# Predicted effects of nanobody mutations against a DUF1918 domain-containing protein from *Frankia*

## Sequences and binding site

The target was a DUF1918 domain-containing protein from *Frankia*; the sequence used may be a single domain of it.

Target sequence: MRAHPGDTLVVHRHTTRQPDRLGEIFEVRSVAGDPPFAVRWSGTGHVSFVYPGPDAEIRHRDEEACGGAG

The binder was a nanobody of 126 residues, numbered sequentially along the chain.

Starting nanobody sequence: QVQLVESGGGLVQAGGSLRLSCAASGNLSDYYLMGWYRQTPGSQRELVATILMYKYGGAGNTNYVDSVKGRFTISGDNAKNTVYLQMSSLKPEDTAVYYCNLGMPAPYGPHILEYWGQGTQVTVSS

Co-folded model of the target and the binder:
């Protein structure tokens, strides 16, 4: 699972009908975009590093990190 | 394996300034998140500010809660593994125990380690 700063981490809560947890990825140390991601969680405001689990997905902001798609 | 030493709290009049320090020691990763959270009695601990610290130096991303933007500044001294919170234009609402926090990737697997300081009291009188 790969990400760039500006992407949204979406964590699905699979055991109950709880809402998805959303976070802004604001830093990715790996040039290749590999975890861990630095995330600012909506709602709580907590900031943490995250290794995403299988119930997580990345919502890409746009193609700016891919260099000039137009 | 990581210890955090906080300092700089105290009593100050509204409109005044304080500077908090938090020094990290121990086996730190190549990069780590440091910052402060604050707590009043009967409430949950809330974010104040964080900064991403790099082993080799350089400015990292900072994050602030909206209520302190423009008044508080977080900065780091990578050579000392130390972060500072400069608090200006202090209000009685800023009164809380301020806890230093450090989070980092573990060296031995895909795990995150988190450490907290003991807390320092900041009291802003009117």
């Amino acid at each position: 699972m790969r990400a760039h700063p500006g992407d949204t981490l979406v964590v699905h809560r699979h055991t109950t009908r709880q809402p998805d947890r959303l976070g802004e990825i604001f830093e990715v140390r790996s040039v290749a975009g590999d975890p861990p991601f630095a995330v600012r969680w909506s709602g709580t405001g907590h900031v943490s590093f995250v290794y995403p689990g299988p119930d997580a997905e990345i919502r890409h902001r746009d193609e700016e990190a891919c260099g000039g798609a137009g | 394996q990581v210890q955090l030493v906080e300092s700089g709290g105290g009593l100050v009049q509204a409109g005044g300034s304080l500077r908090l320090s938090c020094a990290a020691s121990g086996n730190l990763s190549d990069y780590y998140l440091m910052g402060w959270y604050r707590q009043t009695p009967g409430s949950q601990r809330e974010l104040v500010a964080t900064i991403l610290m790099y082993k080799y130096g350089g400015a990292g991303n900072t994050n602030y809660v909206d209520s302190v933007k423009g008044r508080f500044t977080i900065s780091g001294d990578n050579a000392k593994n130390t972060v500072y919170l400069q608090m200006s234009s202090l209000k009685p609402e800023d009164t809380a125990v301020y806890y230093c926090n450090l989070g980092m990737p573990a060296p031995y697997g895909p795990h995150i380690l988190e450490y907290w300081g003991q807390g320092t009291q900041v009291t802003v009188s009117s």

All structures and outcomes below were computed, scored on modelled interfaces, and none has been confirmed by experiment.

The modelled site on the target combined a strand surface (Phe26, Glu27, Ala38, Arg40 and Gly45 to Phe49) with loop residues Arg29, Pro36 and Tyr51. It therefore offered greasy and aromatic surface, charges of both signs, and exposed backbone.

In the starting design, binder Tyr31 (CDR1) packed on target Arg29 and Phe49, and Leu33 (CDR1) packed on Val47, Ser48 and Phe49. In CDR2, Leu52 lay against Glu27 and Phe49, while Tyr54 hydrogen-bonded to Glu27 and packed on Arg29. In CDR3, Pro105 touched Pro36 and Phe49, Pro110 touched Tyr51, and Ile112 touched Phe49 and Tyr51. Framework residues Tyr37, Leu47, Asn61 and Asn63 completed the contact surface. Each variant was compared with the current lead, at first this starting design.

## Y31D/G103D

Y31D/G103D: probably a worse binder. Tyr31 had packed on target Arg29 and Phe49, whereas Gly103 in CDR3 only grazed Phe49. Neither new aspartate was placed with confidence. The loss of the aromatic ring at position 31 may have contributed, but the two mutations were not separated. The lead was unchanged.

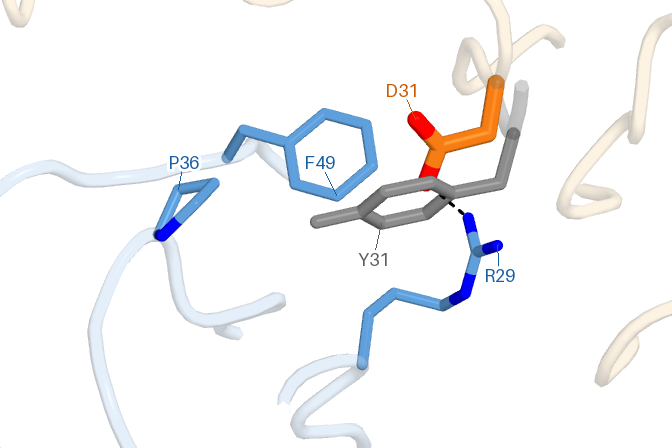
Close-up of Y31D, with the old side chain in gray, the new one in orange and target residues Arg29, Pro36 and Phe49 in blue. Throughout, dashed lines are the polar contacts of just the one model drawn; the discussion ignores those that don't recur across predictions.

## L52I/G103E

Versus the current lead, the L52I/G103E variant is probably an equally good binder. Ile52 kept the contacts of Leu52 with target Glu27 and Phe49, as might be expected of a side chain so similar in size and greasiness. Glu103 packed on Ser48 and hydrogen-bonded to the backbone of Phe49, yet these added contacts brought no predicted gain. The variant was not carried forward.

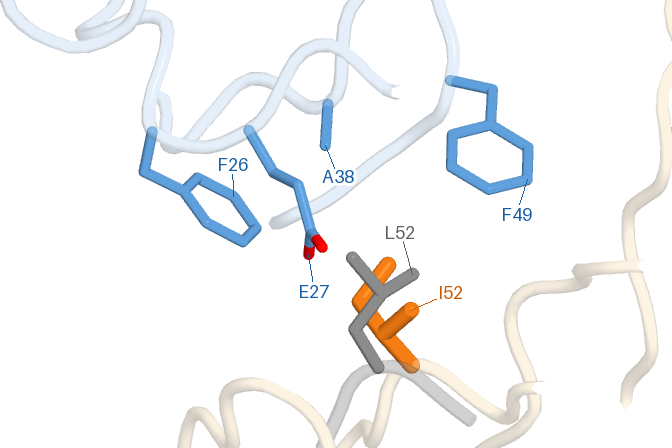
Close-up of L52I, with target residues Phe26, Glu27, Ala38 and Phe49.

## L52A/G103D

The binder with L52A/G103D should bind the target less avidly than the current lead. Leu52 had covered target Glu27 and Phe49; the position of Ala52 was uncertain in the model, as was that of Asp103. Alanine is much smaller than leucine and probably left part of this surface uncovered, although G103D may share the blame. The lead stayed in place.

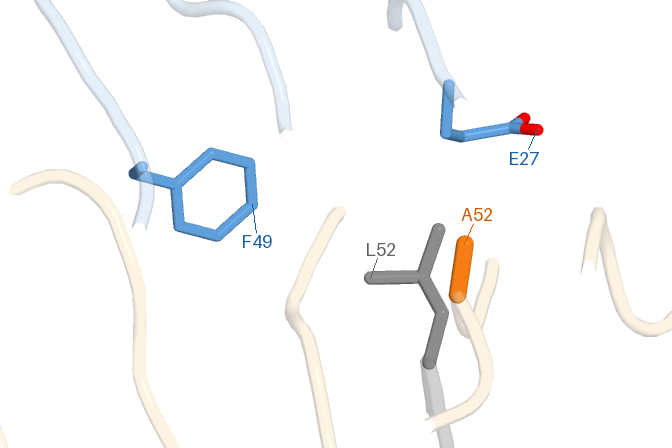
Close-up of L52A, with target residues Glu27 and Phe49.

## P110E

The predicted effect of P110E on binding, judged against the current lead, is neutral. Pro110 sat in CDR3 against target Tyr51, and Glu110 maintained that contact. The retained packing may explain why a change from a compact, nonpolar residue to a charged one made so little difference. The mutation was not adopted.

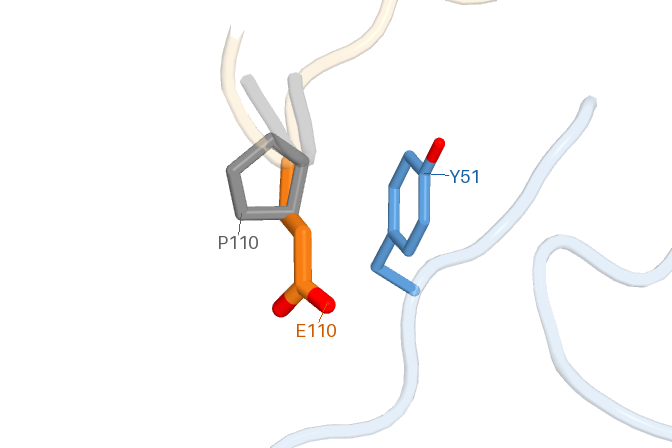
Close-up of P110E, with target residue Tyr51.

## Y32R

Y32R: probably a neutral change. Tyr32 in CDR1 made only marginal contact with target Phe49, and Arg32 did the same. With so little contact before or after, a small effect is unsurprising. The lead retained Tyr32.

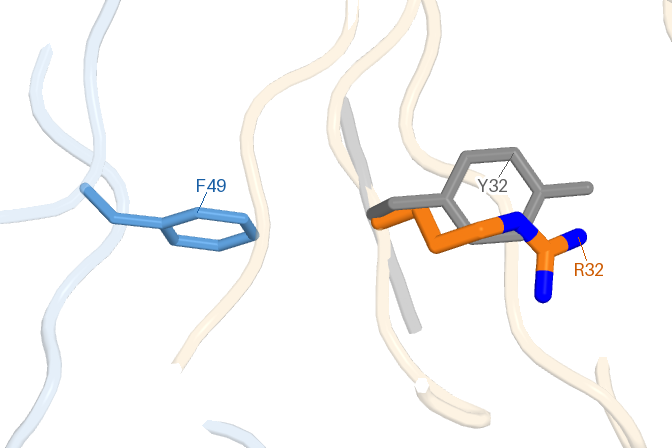
Close-up of Y32R, with target residue Phe49.

## L52R

Versus the current lead, the L52R variant is probably the weaker binder. This single mutation replaced the greasy side chain facing target Glu27 and Phe49 with a long, positively charged one. Glu27 could in principle attract an arginine, but the model gave no reliable placement for Arg52. The likely cost was the loss of nonpolar packing. The mutation was rejected.

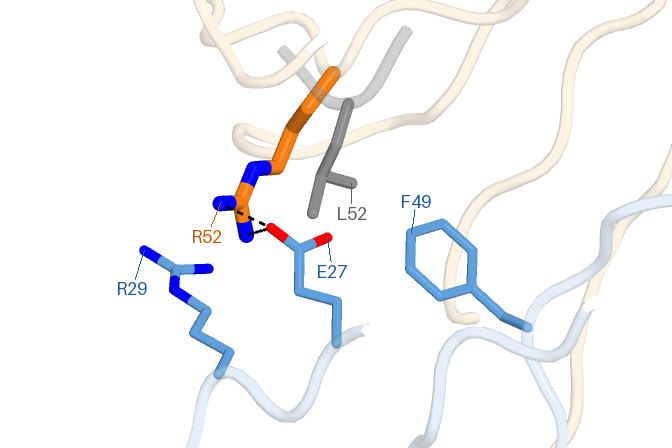
Close-up of L52R, with target residues Glu27, Arg29 and Phe49.

## L33F

The binder with L33F should bind the target far less avidly than the current lead. Leu33 in CDR1 packed on target Val47, Ser48 and Phe49, in the middle of the strand surface. Phe33 remained nonpolar but had no dependable modelled position. Its larger ring was probably too bulky for the space occupied by leucine. The lead kept Leu33.

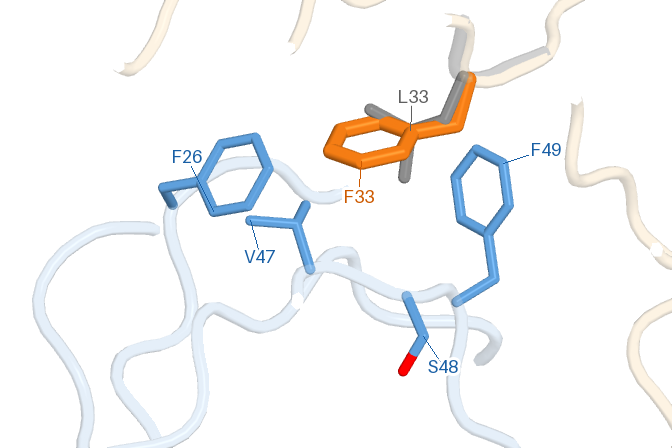
Close-up of L33F, with the variant laid onto the earlier design's pose and target residues Phe26, Val47, Ser48 and Phe49 shown.

## L52I/H111Y

The predicted effect of L52I/H111Y on binding, judged against the current lead, is an improvement. Ile52 still packed on target Glu27 but no longer on Phe49, and Tyr111 in CDR3 touched Tyr51 only lightly, as His111 had. Elsewhere, binder Asn63 gained packing on Phe26. These modest shifts do not clearly explain the gain, which cannot be assigned to either mutation. Both were carried forward into a new lead.

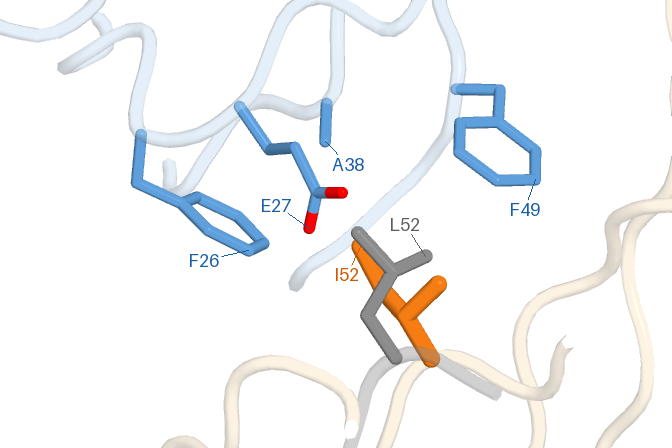
Close-up of L52I, with target residues Phe26, Glu27, Ala38 and Phe49.

## G103Q

G103Q: probably a better binder. Gly103 had merely brushed target Phe49. Gln103 packed on Ser48 and hydrogen-bonded to the backbone of both Val47 and Phe49, while binder Asp30 gained a salt bridge with Arg29. A plausible reason is that the polar, uncharged glutamine side chain could reach exposed backbone that glycine, lacking a side chain, could not. G103Q joined the lead.

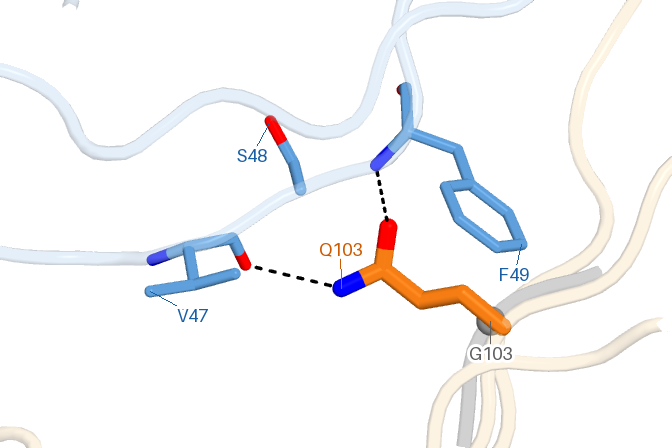
Close-up of G103Q, with target residues Val47, Ser48 and Phe49.

## D30S/Y31D

Versus the current lead, the D30S/Y31D variant is probably a much weaker binder. Ser30 made no steady contact with the target, so the salt bridge from Asp30 to Arg29 was lost. Asp31 formed its own salt bridge with Arg29 but gave up the packing of Tyr31 on Phe49. One charge pair thus replaced another, and the missing aromatic surface probably mattered. The lead was unchanged.

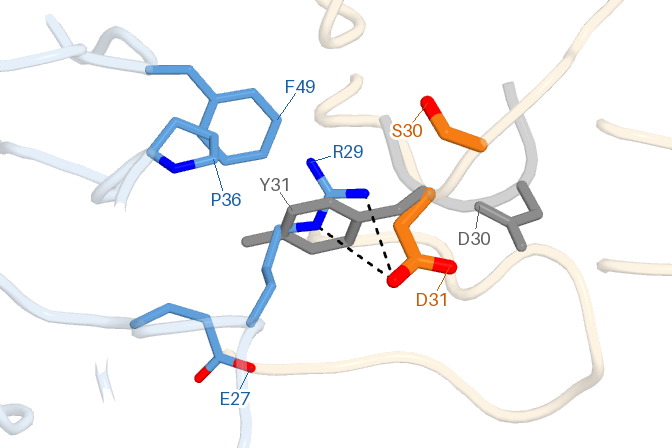
Close-up of Y31D and D30S, with target residues Glu27, Arg29, Pro36 and Phe49.

## P110W

The binder with P110W should bind the target as avidly as the current lead. Trp110 packed on target Tyr51, just as Pro110 had. The larger aromatic side chain reached no additional target residue in the model, which may be why it conferred no advantage. Pro110 was retained.

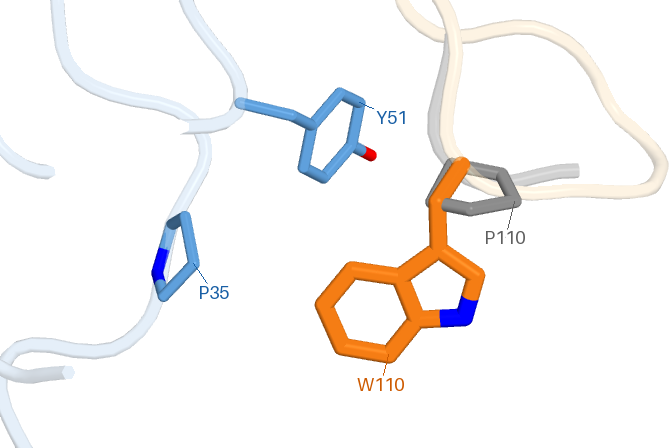
Close-up of P110W, with target residues Pro35 and Tyr51.

## Y54R/I112W

The predicted effect of Y54R/I112W on binding, judged against the current lead, is a reduction. Arg54 exchanged the hydrogen bond of Tyr54 to target Glu27 for a salt bridge. Trp112 moved from the Phe49 and Tyr51 contacts of Ile112 to Ser48 and Phe49, with a hydrogen bond to the backbone of Phe49. Meanwhile, Leu33 lost packing on Ser48, Ile52 lost packing on Phe49, and Asn63 lost a hydrogen bond to Arg40. The bulk of tryptophan may have disturbed its neighbours, but the two mutations were not separated. Neither was kept.

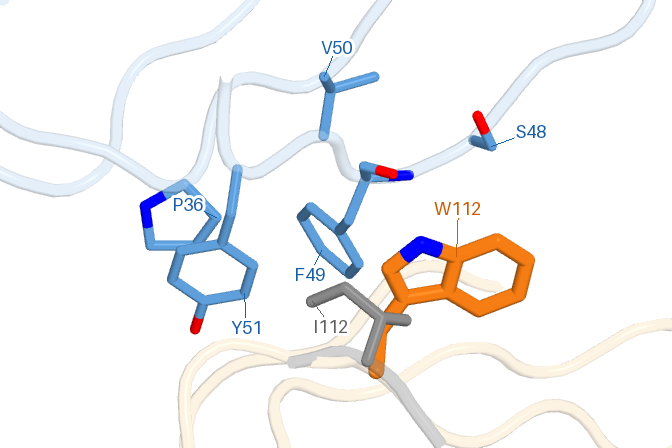
Close-up of I112W, with target residues Pro36, Ser48, Phe49, Val50 and Tyr51.

## L33Y

L33Y: probably a much worse binder. Leu33 again packed on target Val47, Ser48 and Phe49, and the modelled position of Tyr33 was unreliable. As with phenylalanine, the aromatic ring was probably too large for this place. Leu33 remained in the lead.

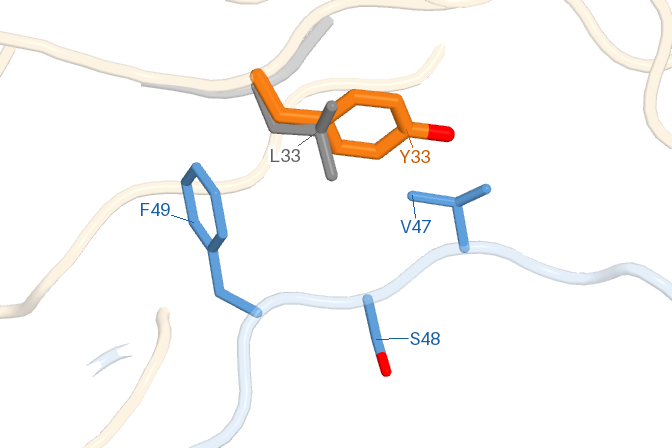
Close-up of L33Y, with target residues Val47, Ser48 and Phe49.

## Y31T/Y54D

Versus the current lead, the Y31T/Y54D variant is probably a much weaker binder. Thr31 still touched target Arg29 but not Phe49. Asp54 gave up the hydrogen bond to Glu27 and instead formed a salt bridge with Arg29, while Asp30 lost its own. Two smaller side chains had replaced two aromatic ones, a probable loss of packing surface that the new charge pair did not offset. The lead was unchanged.

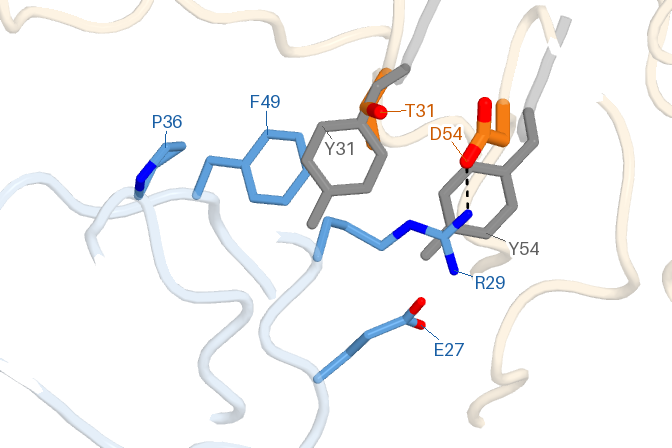
Close-up of Y31T and Y54D, with target residues Glu27, Arg29, Pro36 and Phe49.

## Y32L/P105N

The binder with Y32L/P105N should bind the target more avidly than the current lead. Leu32 made the same marginal contact with target Phe49 as Tyr32. Asn105 in CDR3 exchanged the packing of Pro105 on Phe49 for packing on Tyr51 and a hydrogen bond to it, and binder Tyr31 gained a hydrogen bond to Glu27. The polar side chain of asparagine may have helped, but Y32L was not tested separately. Both mutations entered the new lead.

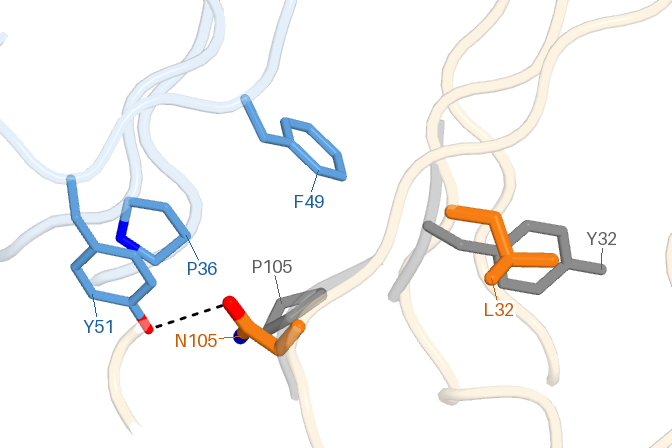
Close-up of P105N and Y32L, with target residues Pro36, Phe49 and Tyr51.

## Y31R/P110W

The predicted effect of Y31R/P110W on binding, judged against the current lead, is a large reduction. Arg31 still packed on target Arg29 and Phe49 and formed a salt bridge with Glu27, but it placed a like charge close to Arg29. Asp30 lost its salt bridge with Arg29, and Asn105 its packing on Tyr51. Trp110 kept the Tyr51 contact. Repulsion between the two arginines is a plausible contributor. The lead retained Tyr31 and Pro110.

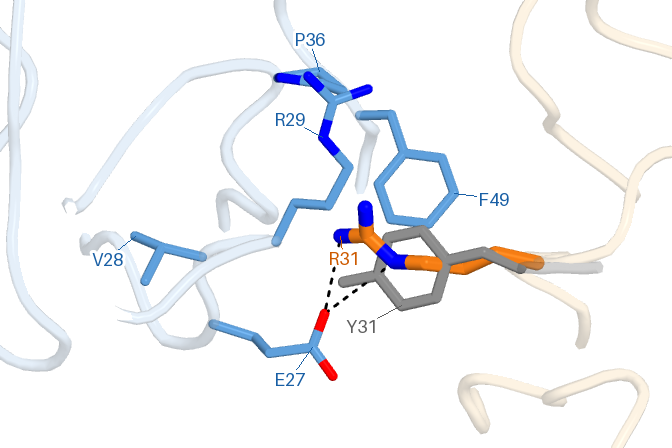
Close-up of Y31R, with target residues Glu27, Val28, Arg29, Pro36 and Phe49.

## Q103E/N105P

Q103E/N105P: probably a neutral change. Glu103 kept the packing on target Ser48 and the hydrogen bond to the backbone of Phe49, but not the one to Val47. Pro105 returned to Phe49 and lost both contacts with Tyr51, and Tyr31 lost its hydrogen bond to Glu27. The contacts do not explain why these losses cost nothing in the prediction. The variant was not adopted.

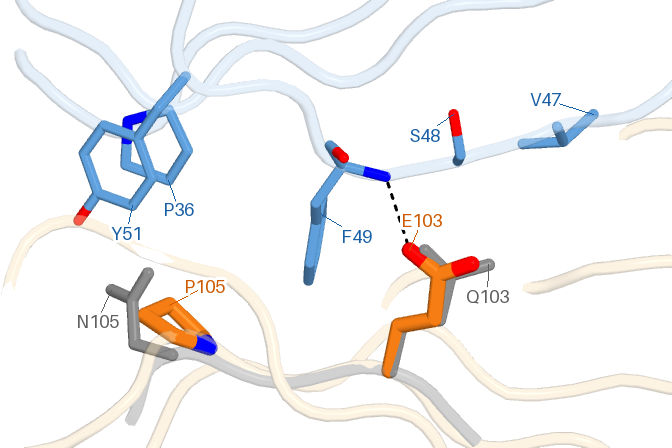
Close-up of Q103E and N105P, with target residues Pro36, Val47, Ser48, Phe49 and Tyr51.

## L32E

Versus the current lead, the L32E variant is probably the weaker binder. Glu32 grazed target Phe49 much as Leu32 had, so the contacts do not account for the reduction. A negative charge may simply suit this place less well than a nonpolar side chain. Leu32 was retained.

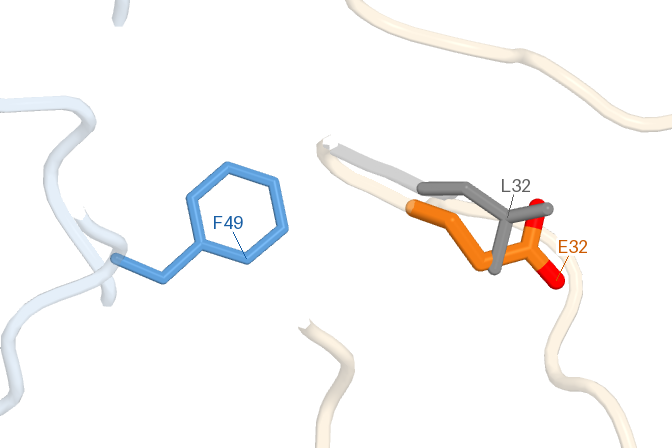
Close-up of L32E, with target residue Phe49.

## Final design

The best design overall was the lead carrying L52I, H111Y, G103Q, Y32L and P105N. It was predicted to be a far better binder than the starting nanobody, with moderate confidence in its modelled interface.

Final nanobody sequence: QVQLVESGGGLVQAGGSLRLSCAASGNLSDYLLMGWYRQTPGSQRELVATIIMYKYGGAGNTNYVDSVKGRFTISGDNAKNTVYLQMSSLKPEDTAVYYCNLQMNAPYGPYILEYWGQGTQVTVSS

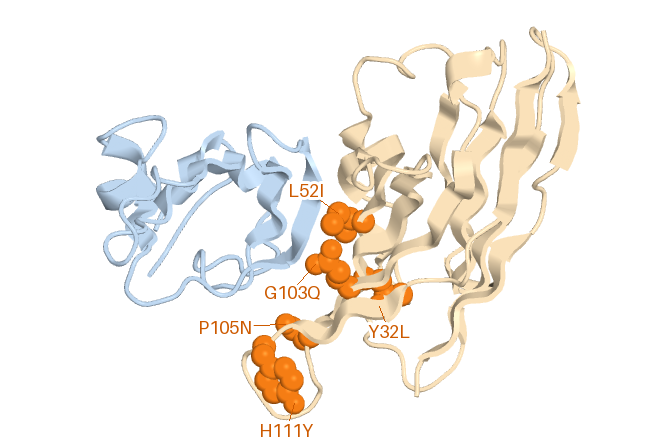
The whole final complex, with the target in pale blue, the binder in pale orange and the side chains that differ from the start as orange spheres.

## What this target wants from a binder

The predictions favor a leucine at position 33, against target Val47, Ser48 and Phe49; both larger aromatic residues tested there were strongly disfavored. They also favor tyrosine at position 31, which bridges Arg29 and Phe49. Aspartate, threonine and arginine all accompanied losses there, though always alongside a second mutation. Charge pairing with Arg29 or Glu27 did not rescue those variants.

Position 52 appears to need a medium-sized, greasy side chain: isoleucine was tolerated, arginine was unfavorable, and alanine was unfavorable in combination with G103D. At position 103, glutamine has the clearest support, since it improved the prediction alone while reaching the target's backbone. Glutamate appeared only in neutral pairs and aspartate only in losing ones.

Other lessons are less certain. Asparagine at 105 can engage Tyr51, but its gain came together with Y32L, and reverting it alongside Q103E was neutral. Leucine at 32 was favored over glutamate, while arginine there matched the original tyrosine. Position 110 tolerated proline, glutamate and tryptophan against Tyr51, so it offers freedom rather than an evident route to improvement. Tyr54 and Ile112 are best left in place, although their replacements were tested only in combinations.

Framework residues Tyr37, Leu47, Asn61 and Asn63 also contributed modelled contacts in the final design, but were never varied. Overall, the predictions favor preserving the fitted nonpolar and aromatic core around Phe49 and adding polar side chains where they can reach exposed backbone or Tyr51. They advise against oversized rings at position 33 and against trading core packing for a new charge pair.